Reading the interface of a minibinder and an ASCH domain protein

The target was an ASCH domain-containing protein from Bacillota, and the sequence used may be only one domain of it. Its site combined strands, short helical stretches and loops, with a largely hydrophobic surface bordered by charged side chains. A 94-residue minibinder met this site with two helices. All structures and binding outcomes here were computed, not measured.

Target sequence: MINVAEIITDPDFCQPYILYRKTTVFVGGRPKSSEKAIPRNGVIVAANTKDLLQVPEGDRAKGIIAVYDTEPLLVTNEAGISDEIEWREERYRLFQIWPYKDYGYYKALGERMVGD

Starting binder: SEEEEEYRREVEKYKKFLRDTINNIKDAEVQLEEVRKELEEVDEDDEDELEELELFEELLHNSLMFNTKMFFHLIRQMIELGLTDEIIEVLRNV

Folding the sequences together gives this model.
Amino acid sequence: MINVAEIITDPDFCQPYILYRKTTVFVGGRPKSSEKAIPRNGVIVAANTKDLLQVPEGDRAKGIIAVYDTEPLLVTNEAGISDEIEWREERYRLFQIWPYKDYGYYKALGERMVGD
Amino acid sequence: SEEEEEYRREVEKYKKFLRDTINNIKDAEVQLEEVRKELEEVDEDDEDELEELELFEELLHNSLMFNTKMFFHLIRQMIELGLTDEIIEVLRNV
């Protein structure tokens, strides 16, 4: 079995970042957004051209990062909306995930959030 | 047999991952050349564009370093598994 988790967790390439996991909780029967900040370590690199061609967001290559992490990353699902990450004082919203569980990792693309 | 089919699928996973890693290296090198040319031409007074280009160059450098390490990691694993012919096949066709 191929396993690349060792490379993804290598301190030479692995960087700290903050994951913001958003959920909807119900208070008194009404939905409320909640956000949890989770310290993570992962490999943060540029998105490659092949991946960019597959997604509508790929027009802005300079505003897109790729993240490799051994722990899950999430995009919109029934339990909540896409994870956001903070790296180098910029915030990115994840829009694409490839769960390469057989290889020991998750790959995500995030688009830099512009504004305020 | 089922075992032989699983082995063949595993070998194809290694070959695909090695090929993808090599292509990522080539892609990062091309994009680095492009961003470095943009950095030579950027208006130094446009601080936002300069910062964006510098961050992008850093991300591309990270891509190159990470994929290079991954390349040697995959080669080592494939050699340990006796897949040297498969390595040569991939290298010849990329």

Each variant was built on the current lead, the best design up to that point, and compared with it. Changes were always made in the binder.

The first variant made Lys69Arg and Gln77Met in the second helix. Lys69 had rested on the target's Ile7 and Phe13 and formed a salt bridge with Asp10, while Gln77 only grazed Ile2 and Asn3. With these changes, the binder appeared in the model to bind more tightly, and this became the current lead. Arg69 kept the packing, though not the salt bridge, and Met77 settled against target Ile2. A nonpolar side chain plausibly suited that isoleucine better than an amide, but neither change was tested alone.

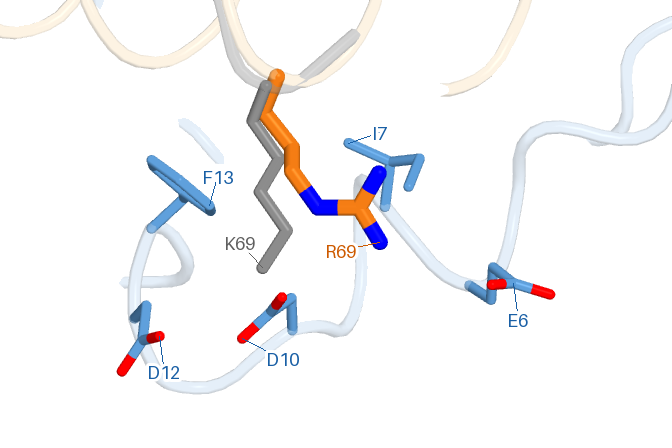
Lys69Arg near target Ile7, Asp10 and Phe13, with the old side chain in gray, the new one in orange and target residues in blue. Throughout, dashed lines are the polar contacts of just the one model drawn; a bond that most other predictions lack is treated as absent in the text.

Next came Leu55Phe and Arg69Leu, at positions that had touched the target's Trp87 and its Ile7 and Phe13, respectively. The short version: likely worse predicted binding, so the lead stayed. Phe55 reached target Arg88 as well as Trp87, and Leu69 kept the same partners, but binder Asn62 lost a hydrogen bond to the backbone of target Ile44. Leucine may have been a poorer neighbor than arginine for target Asp10, although the contacts did not settle the cause.

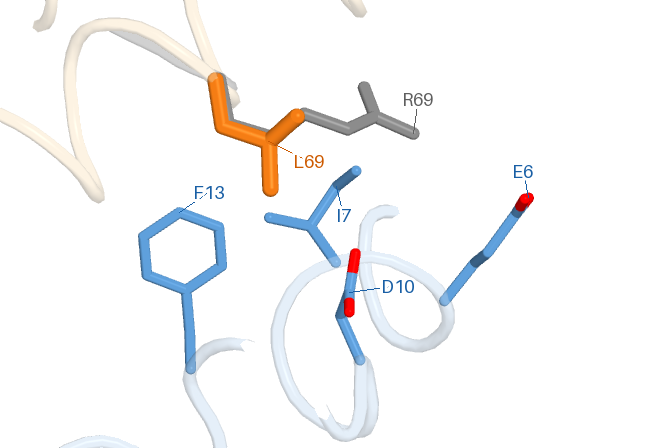
Arg69Leu beside target Glu6, Ile7, Asp10 and Phe13.

Lys13Glu and Met70Ile followed. Lys13, in the first helix, had brushed the target's Ile2 and Tyr103, and Met70 had packed against Val4 and Ile7. When the pair was modeled, the complex was essentially unaffected, and neither change was kept. Glu13 stayed peripheral, which probably made the charge reversal tolerable. The shorter Ile70 held target Ile7 but no longer reached Val4.

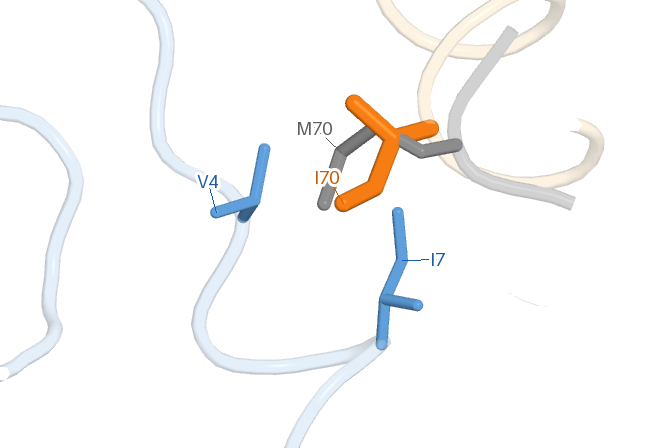
Met70Ile beside target Val4 and Ile7.

Another variant combined Leu59Ile and Phe66Tyr in the second helix. Leu59 had nestled among the target's Ile44, Val45, Ala46, Ile65 and Trp87, with a backbone hydrogen bond to Ala46. Phe66 had lain against target Ile7, Ile8, Val43 and Tyr68. For predicted binding, the pair was strongly detrimental, and it was discarded. Ile59 lost Ile44, Val45 and the hydrogen bond, while Tyr66 left its pocket for target Phe13 and Gln15. The added hydroxyl may have fitted poorly in that nonpolar hollow, though either change could have contributed.

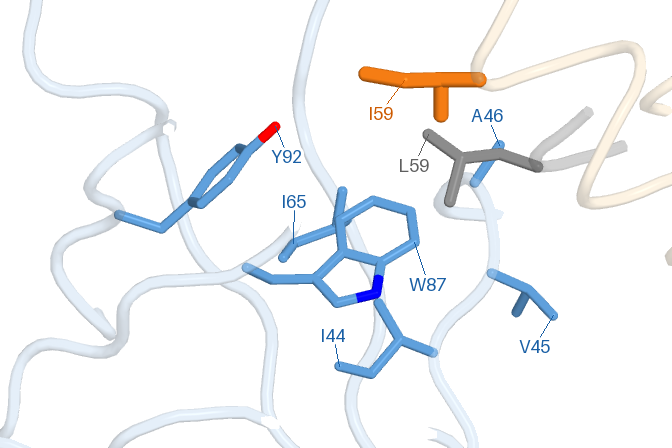
Leu59Ile among target Ile44, Val45, Ala46, Ile65 and Trp87.

Leu59Val revisited that cluster around target Ala46, together with Tyr14Ser, whose tyrosine had packed on target Ile2. With these changes, the predicted affinity stayed about where it was, and so did the lead. Ser14 made only glancing contact. Val59 retained Val45, Ala46, Trp87 and the backbone hydrogen bond. Valine branches near the backbone just as isoleucine does, so branching alone seemed unlikely to explain the previous result.

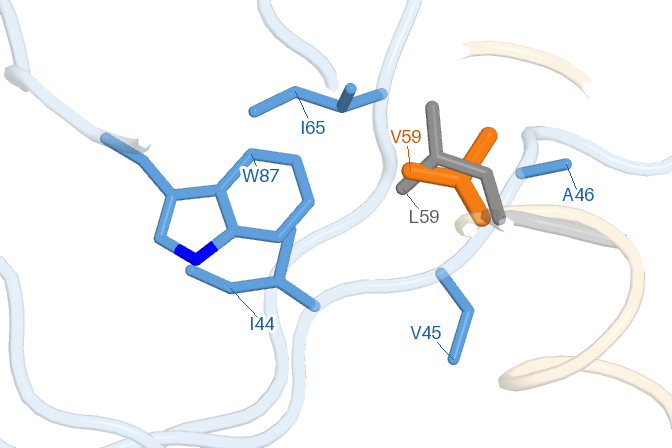
Leu59Val among target Ile44, Val45, Ala46, Ile65 and Trp87.

Tyr14Phe and Glu38Trp altered first-helix residues that had touched the target's Ile2 and formed a salt bridge with its Lys62, respectively. The modeled binder appeared to bind about as tightly, and the lead was retained. Phe14 still packed on Ile2, and Trp38 found no steady partner. Binder Glu49 took over the bridge to Lys62, perhaps making up for the loss.

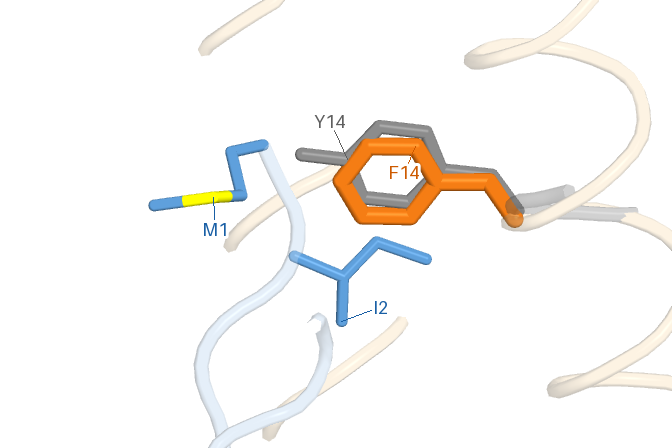
Tyr14Phe beside target Met1 and Ile2.

Then came Phe17Gln and Glu58His. Phe17 had covered the target's Ile2, Val4 and Tyr103, and Glu58 had formed a salt bridge with Arg88. In short, the model pointed to worse binding, and the variant was set aside. Gln17 kept only Tyr103, while His58 packed on target Trp87 and Arg88 and hydrogen-bonded to the latter. Since position 58 stayed engaged, replacing a hydrophobic ring with a polar amide at 17 was the likelier cost.

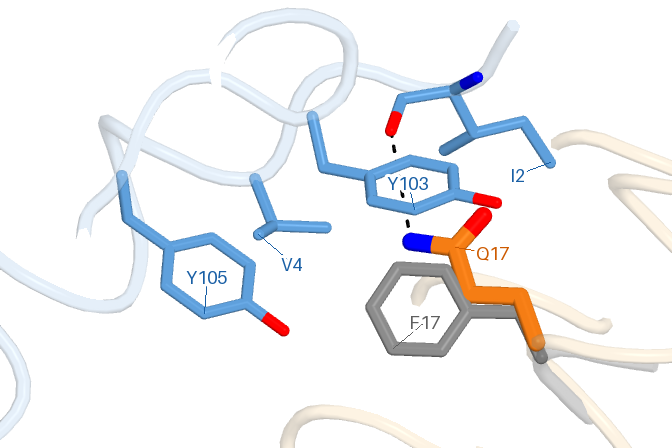
Phe17Gln near target Ile2, Val4, Tyr103 and Tyr105.

Glu10Ala and Gln31His both lay in the first helix. Glu10 had hydrogen-bonded to the backbone of target Met1, and Gln31 had skimmed Ala47, Asn48 and Thr49. When these changes were modeled, the complex was about as stable as before, leaving the lead in place. Ala10 had no lasting contact and His31 just grazed Thr49. A hydrogen bond at an exposed chain end competes with water and was probably worth little.

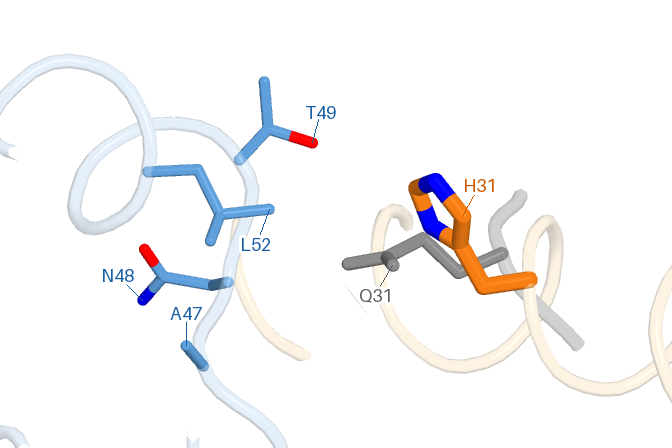
Gln31His near target Ala47, Asn48 and Thr49.

Met65Tyr and Phe66Ile changed neighbors in the second helix. Met65 had leaned on the target's Phe13, and Phe66 had filled the pocket of Ile7, Ile8, Val43 and Tyr68. For modeled binding, the combination was highly detrimental and was dropped. The binder shifted on the target, leaving Tyr65 without a steady partner and Ile66 against Phe13 and Val45. Isoleucine, though hydrophobic, may have lacked the reach and flat shape this pocket needed.

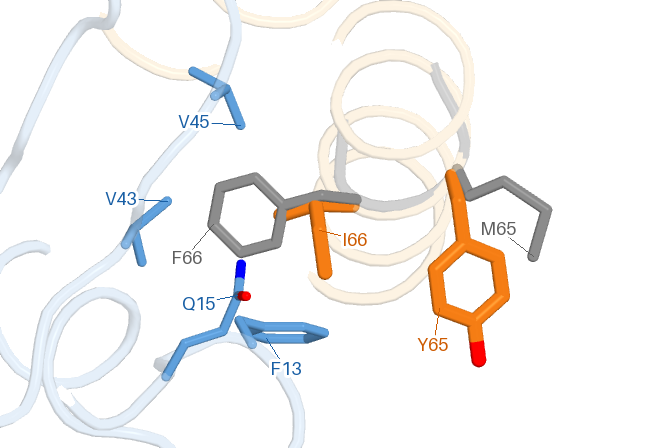
Phe66Ile and Met65Tyr near target Phe13, Gln15, Val43 and Val45, with the old binder laid onto the new pose.

Leu59Phe was paired with Arg76Glu. Leu59 had sat in the cluster around target Ala46, whereas Arg76 had only brushed target Glu6. With this pair, the predicted affinity fell steeply, and the lead stood. The binder moved, and Phe59 had no steady contact. Glu76 ended up bridging to target Lys107 but also close to the like charge of Asp51. The ring was possibly too bulky for a place that accepted leucine or valine, though the charge reversal could also have mattered.

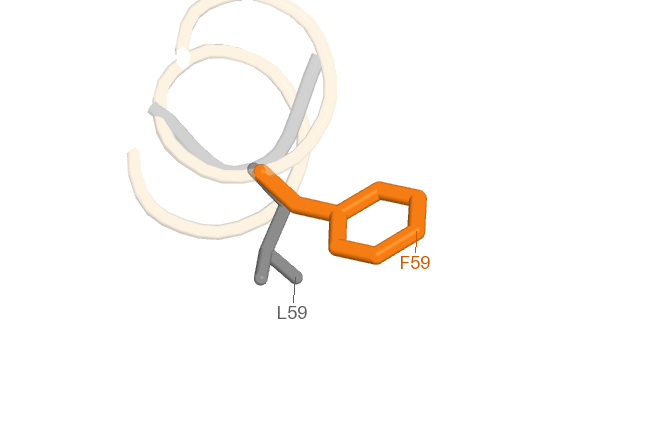
Leu59Phe with the old binder laid onto the new pose, where no target residue is close enough to be drawn.

Tyr14Met and Glu58Leu replaced the tyrosine on target Ile2 and the glutamate bridging to target Arg88. The binder appeared, by prediction, to hold on just about as tightly, and the changes were not adopted. Met14 packed on Ile2, and Leu58 lay against target Trp87 and Arg88. Packing may have substituted for the salt bridge, or the bridge may have contributed little.

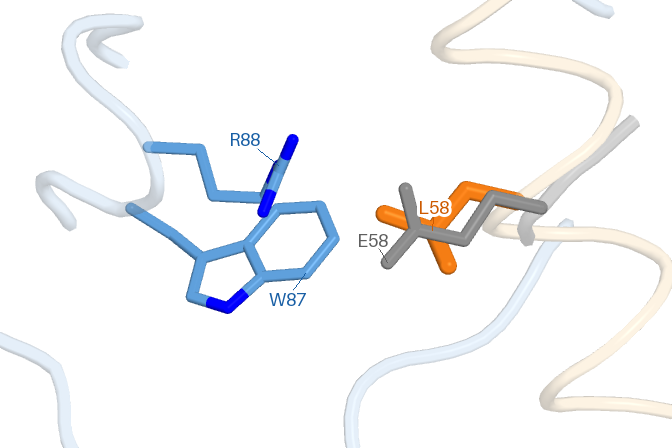
Glu58Leu beside target Trp87 and Arg88.

Glu52Asp and Ser63Val came next, both in the second helix. Glu52 had packed on the target's Lys62 and paired with Arg112, and Ser63 had hydrogen-bonded to the backbone of Ala46. The short version was likely no change in predicted binding, so the lead remained. Asp52 kept the bridge to Arg112 but lost Lys62. Val63 traded the hydrogen bond for packing on target Val45 and Ala46, suggesting that this position did not need to be polar.

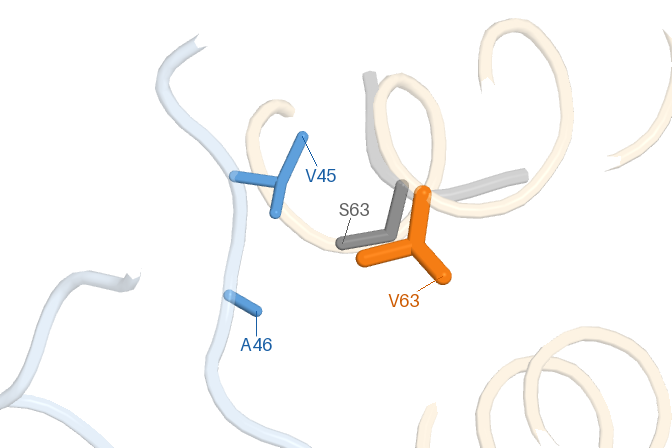
Ser63Val beside target Val45 and Ala46.

Phe56Leu and Ser63Ala replaced a ring lying on the target's Ala61 and Lys62 and the serine bonded to its Ala46 backbone. When they were modeled, the complex was stabilized, and this variant became the current lead. Leu56 touched only Ala61, and Ala63 packed on target Val45. Elsewhere, binder Phe17 picked up target Tyr105 and binder Phe66 picked up target Phe13. Smaller side chains may have let the helices seat better, and alanine favors a helix, but the credit belonged to the pair.

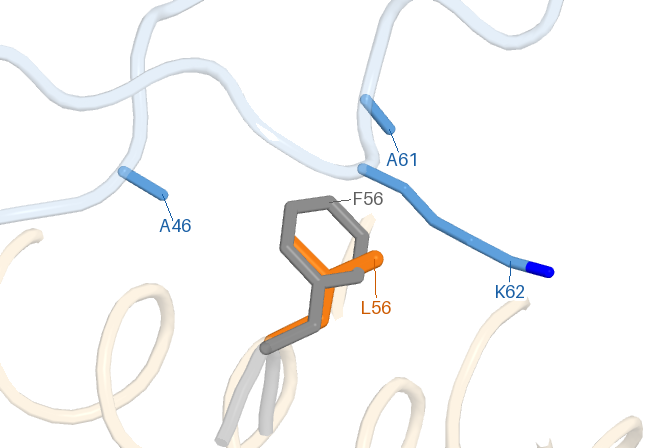
Phe56Leu near target Ala46, Ala61 and Lys62.

Glu49Asp and Glu58Asn shortened side chains that had formed salt bridges with the target's Lys62 and Arg88, respectively. For predicted binding, they were roughly neutral, and neither was carried forward. Both new residues lacked steady contacts, while binder Leu55 now packed on Arg88. These bridges at the rim therefore seemed dispensable.

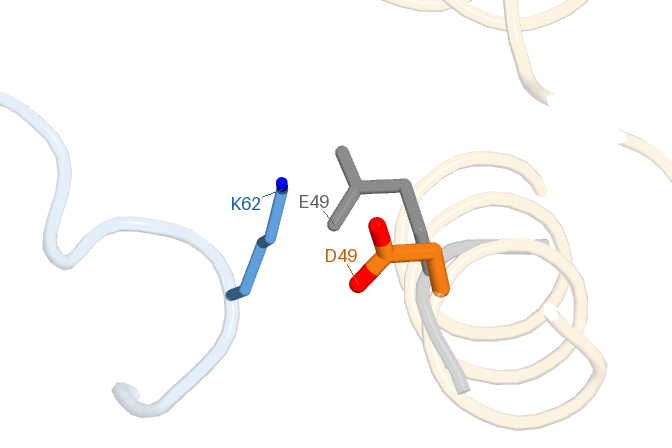
Glu49Asp near target Lys62.

Leu74Ile and Leu81Phe changed second-helix leucines that had both touched the target's Ile2. With these changes, the computed affinity held about level, and the lead was kept. Ile74 stayed on Ile2, and Phe81 moved to target Met1. This end of the target chain apparently accommodated different hydrophobic shapes.

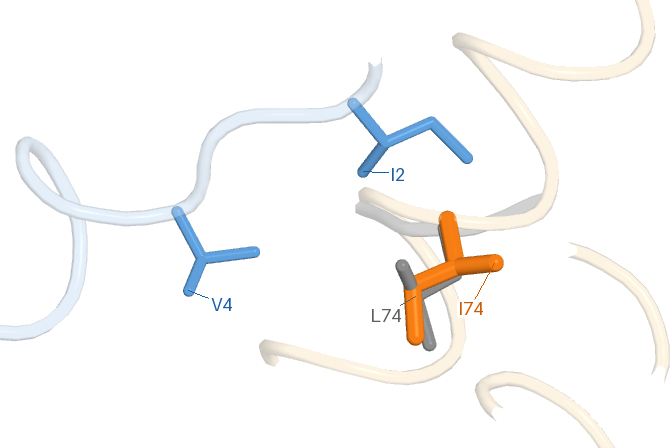
Leu74Ile beside target Ile2 and Val4.

Phe17Ile and Phe66Ser removed an aromatic ring from each helix. Phe17 had packed on the target's Val4, Tyr103 and Tyr105, and Phe66 on Ile7, Ile8, Phe13, Val43 and Tyr68. The binder was predicted to bind far less tightly, and the variant was rejected. The model gave no reliable placement, so new contacts could not be read. Losing both rings probably removed much of the hydrophobic anchoring.

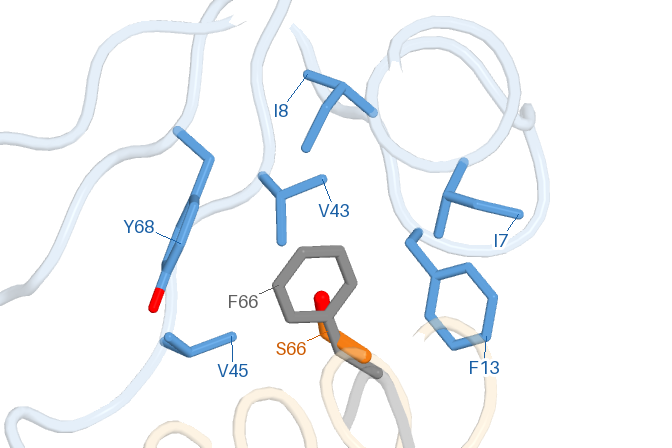
Phe66Ser near target Ile7, Ile8, Phe13, Val43 and Tyr68, with the variant laid onto the earlier design's pose.

The best design overall carried Phe56Leu, Ser63Ala, Lys69Arg and Gln77Met, and was predicted to bind better than the start. Its interface was modeled with confidence, and in that model Arg69 did form a salt bridge with target Asp10.

Final binder: SEEEEEYRREVEKYKKFLRDTINNIKDAEVQLEEVRKELEEVDEDDEDELEELELLEELLHNALMFNTRMFFHLIRMMIELGLTDEIIEVLRNV

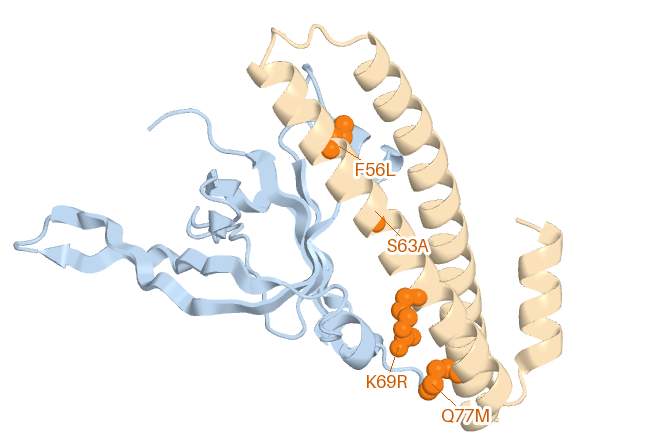
The whole final complex, with the target in pale blue, the binder in pale orange and side chains that differ from the start as orange spheres.

Taken together, the predictions favored a binder anchored by well-fitted hydrophobic side chains: Phe66 in the pocket around target Ile7, Ile8, Val43 and Tyr68, Phe17 over target Val4, Tyr103 and Tyr105, and leucine or valine at 59, with its backbone bonded to target Ala46. They also favored leucine at 56 together with alanine at 63, and arginine at 69 together with methionine at 77. Binder positions 10, 13 and 14 and the salt bridges at 38, 49 and 58 looked forgiving. The changes to avoid were replacing Phe66 or Phe17, putting isoleucine or phenylalanine at 59, and combining Leu55Phe with Arg69Leu. Because every change was tried with a partner, each single-position preference remained an inference.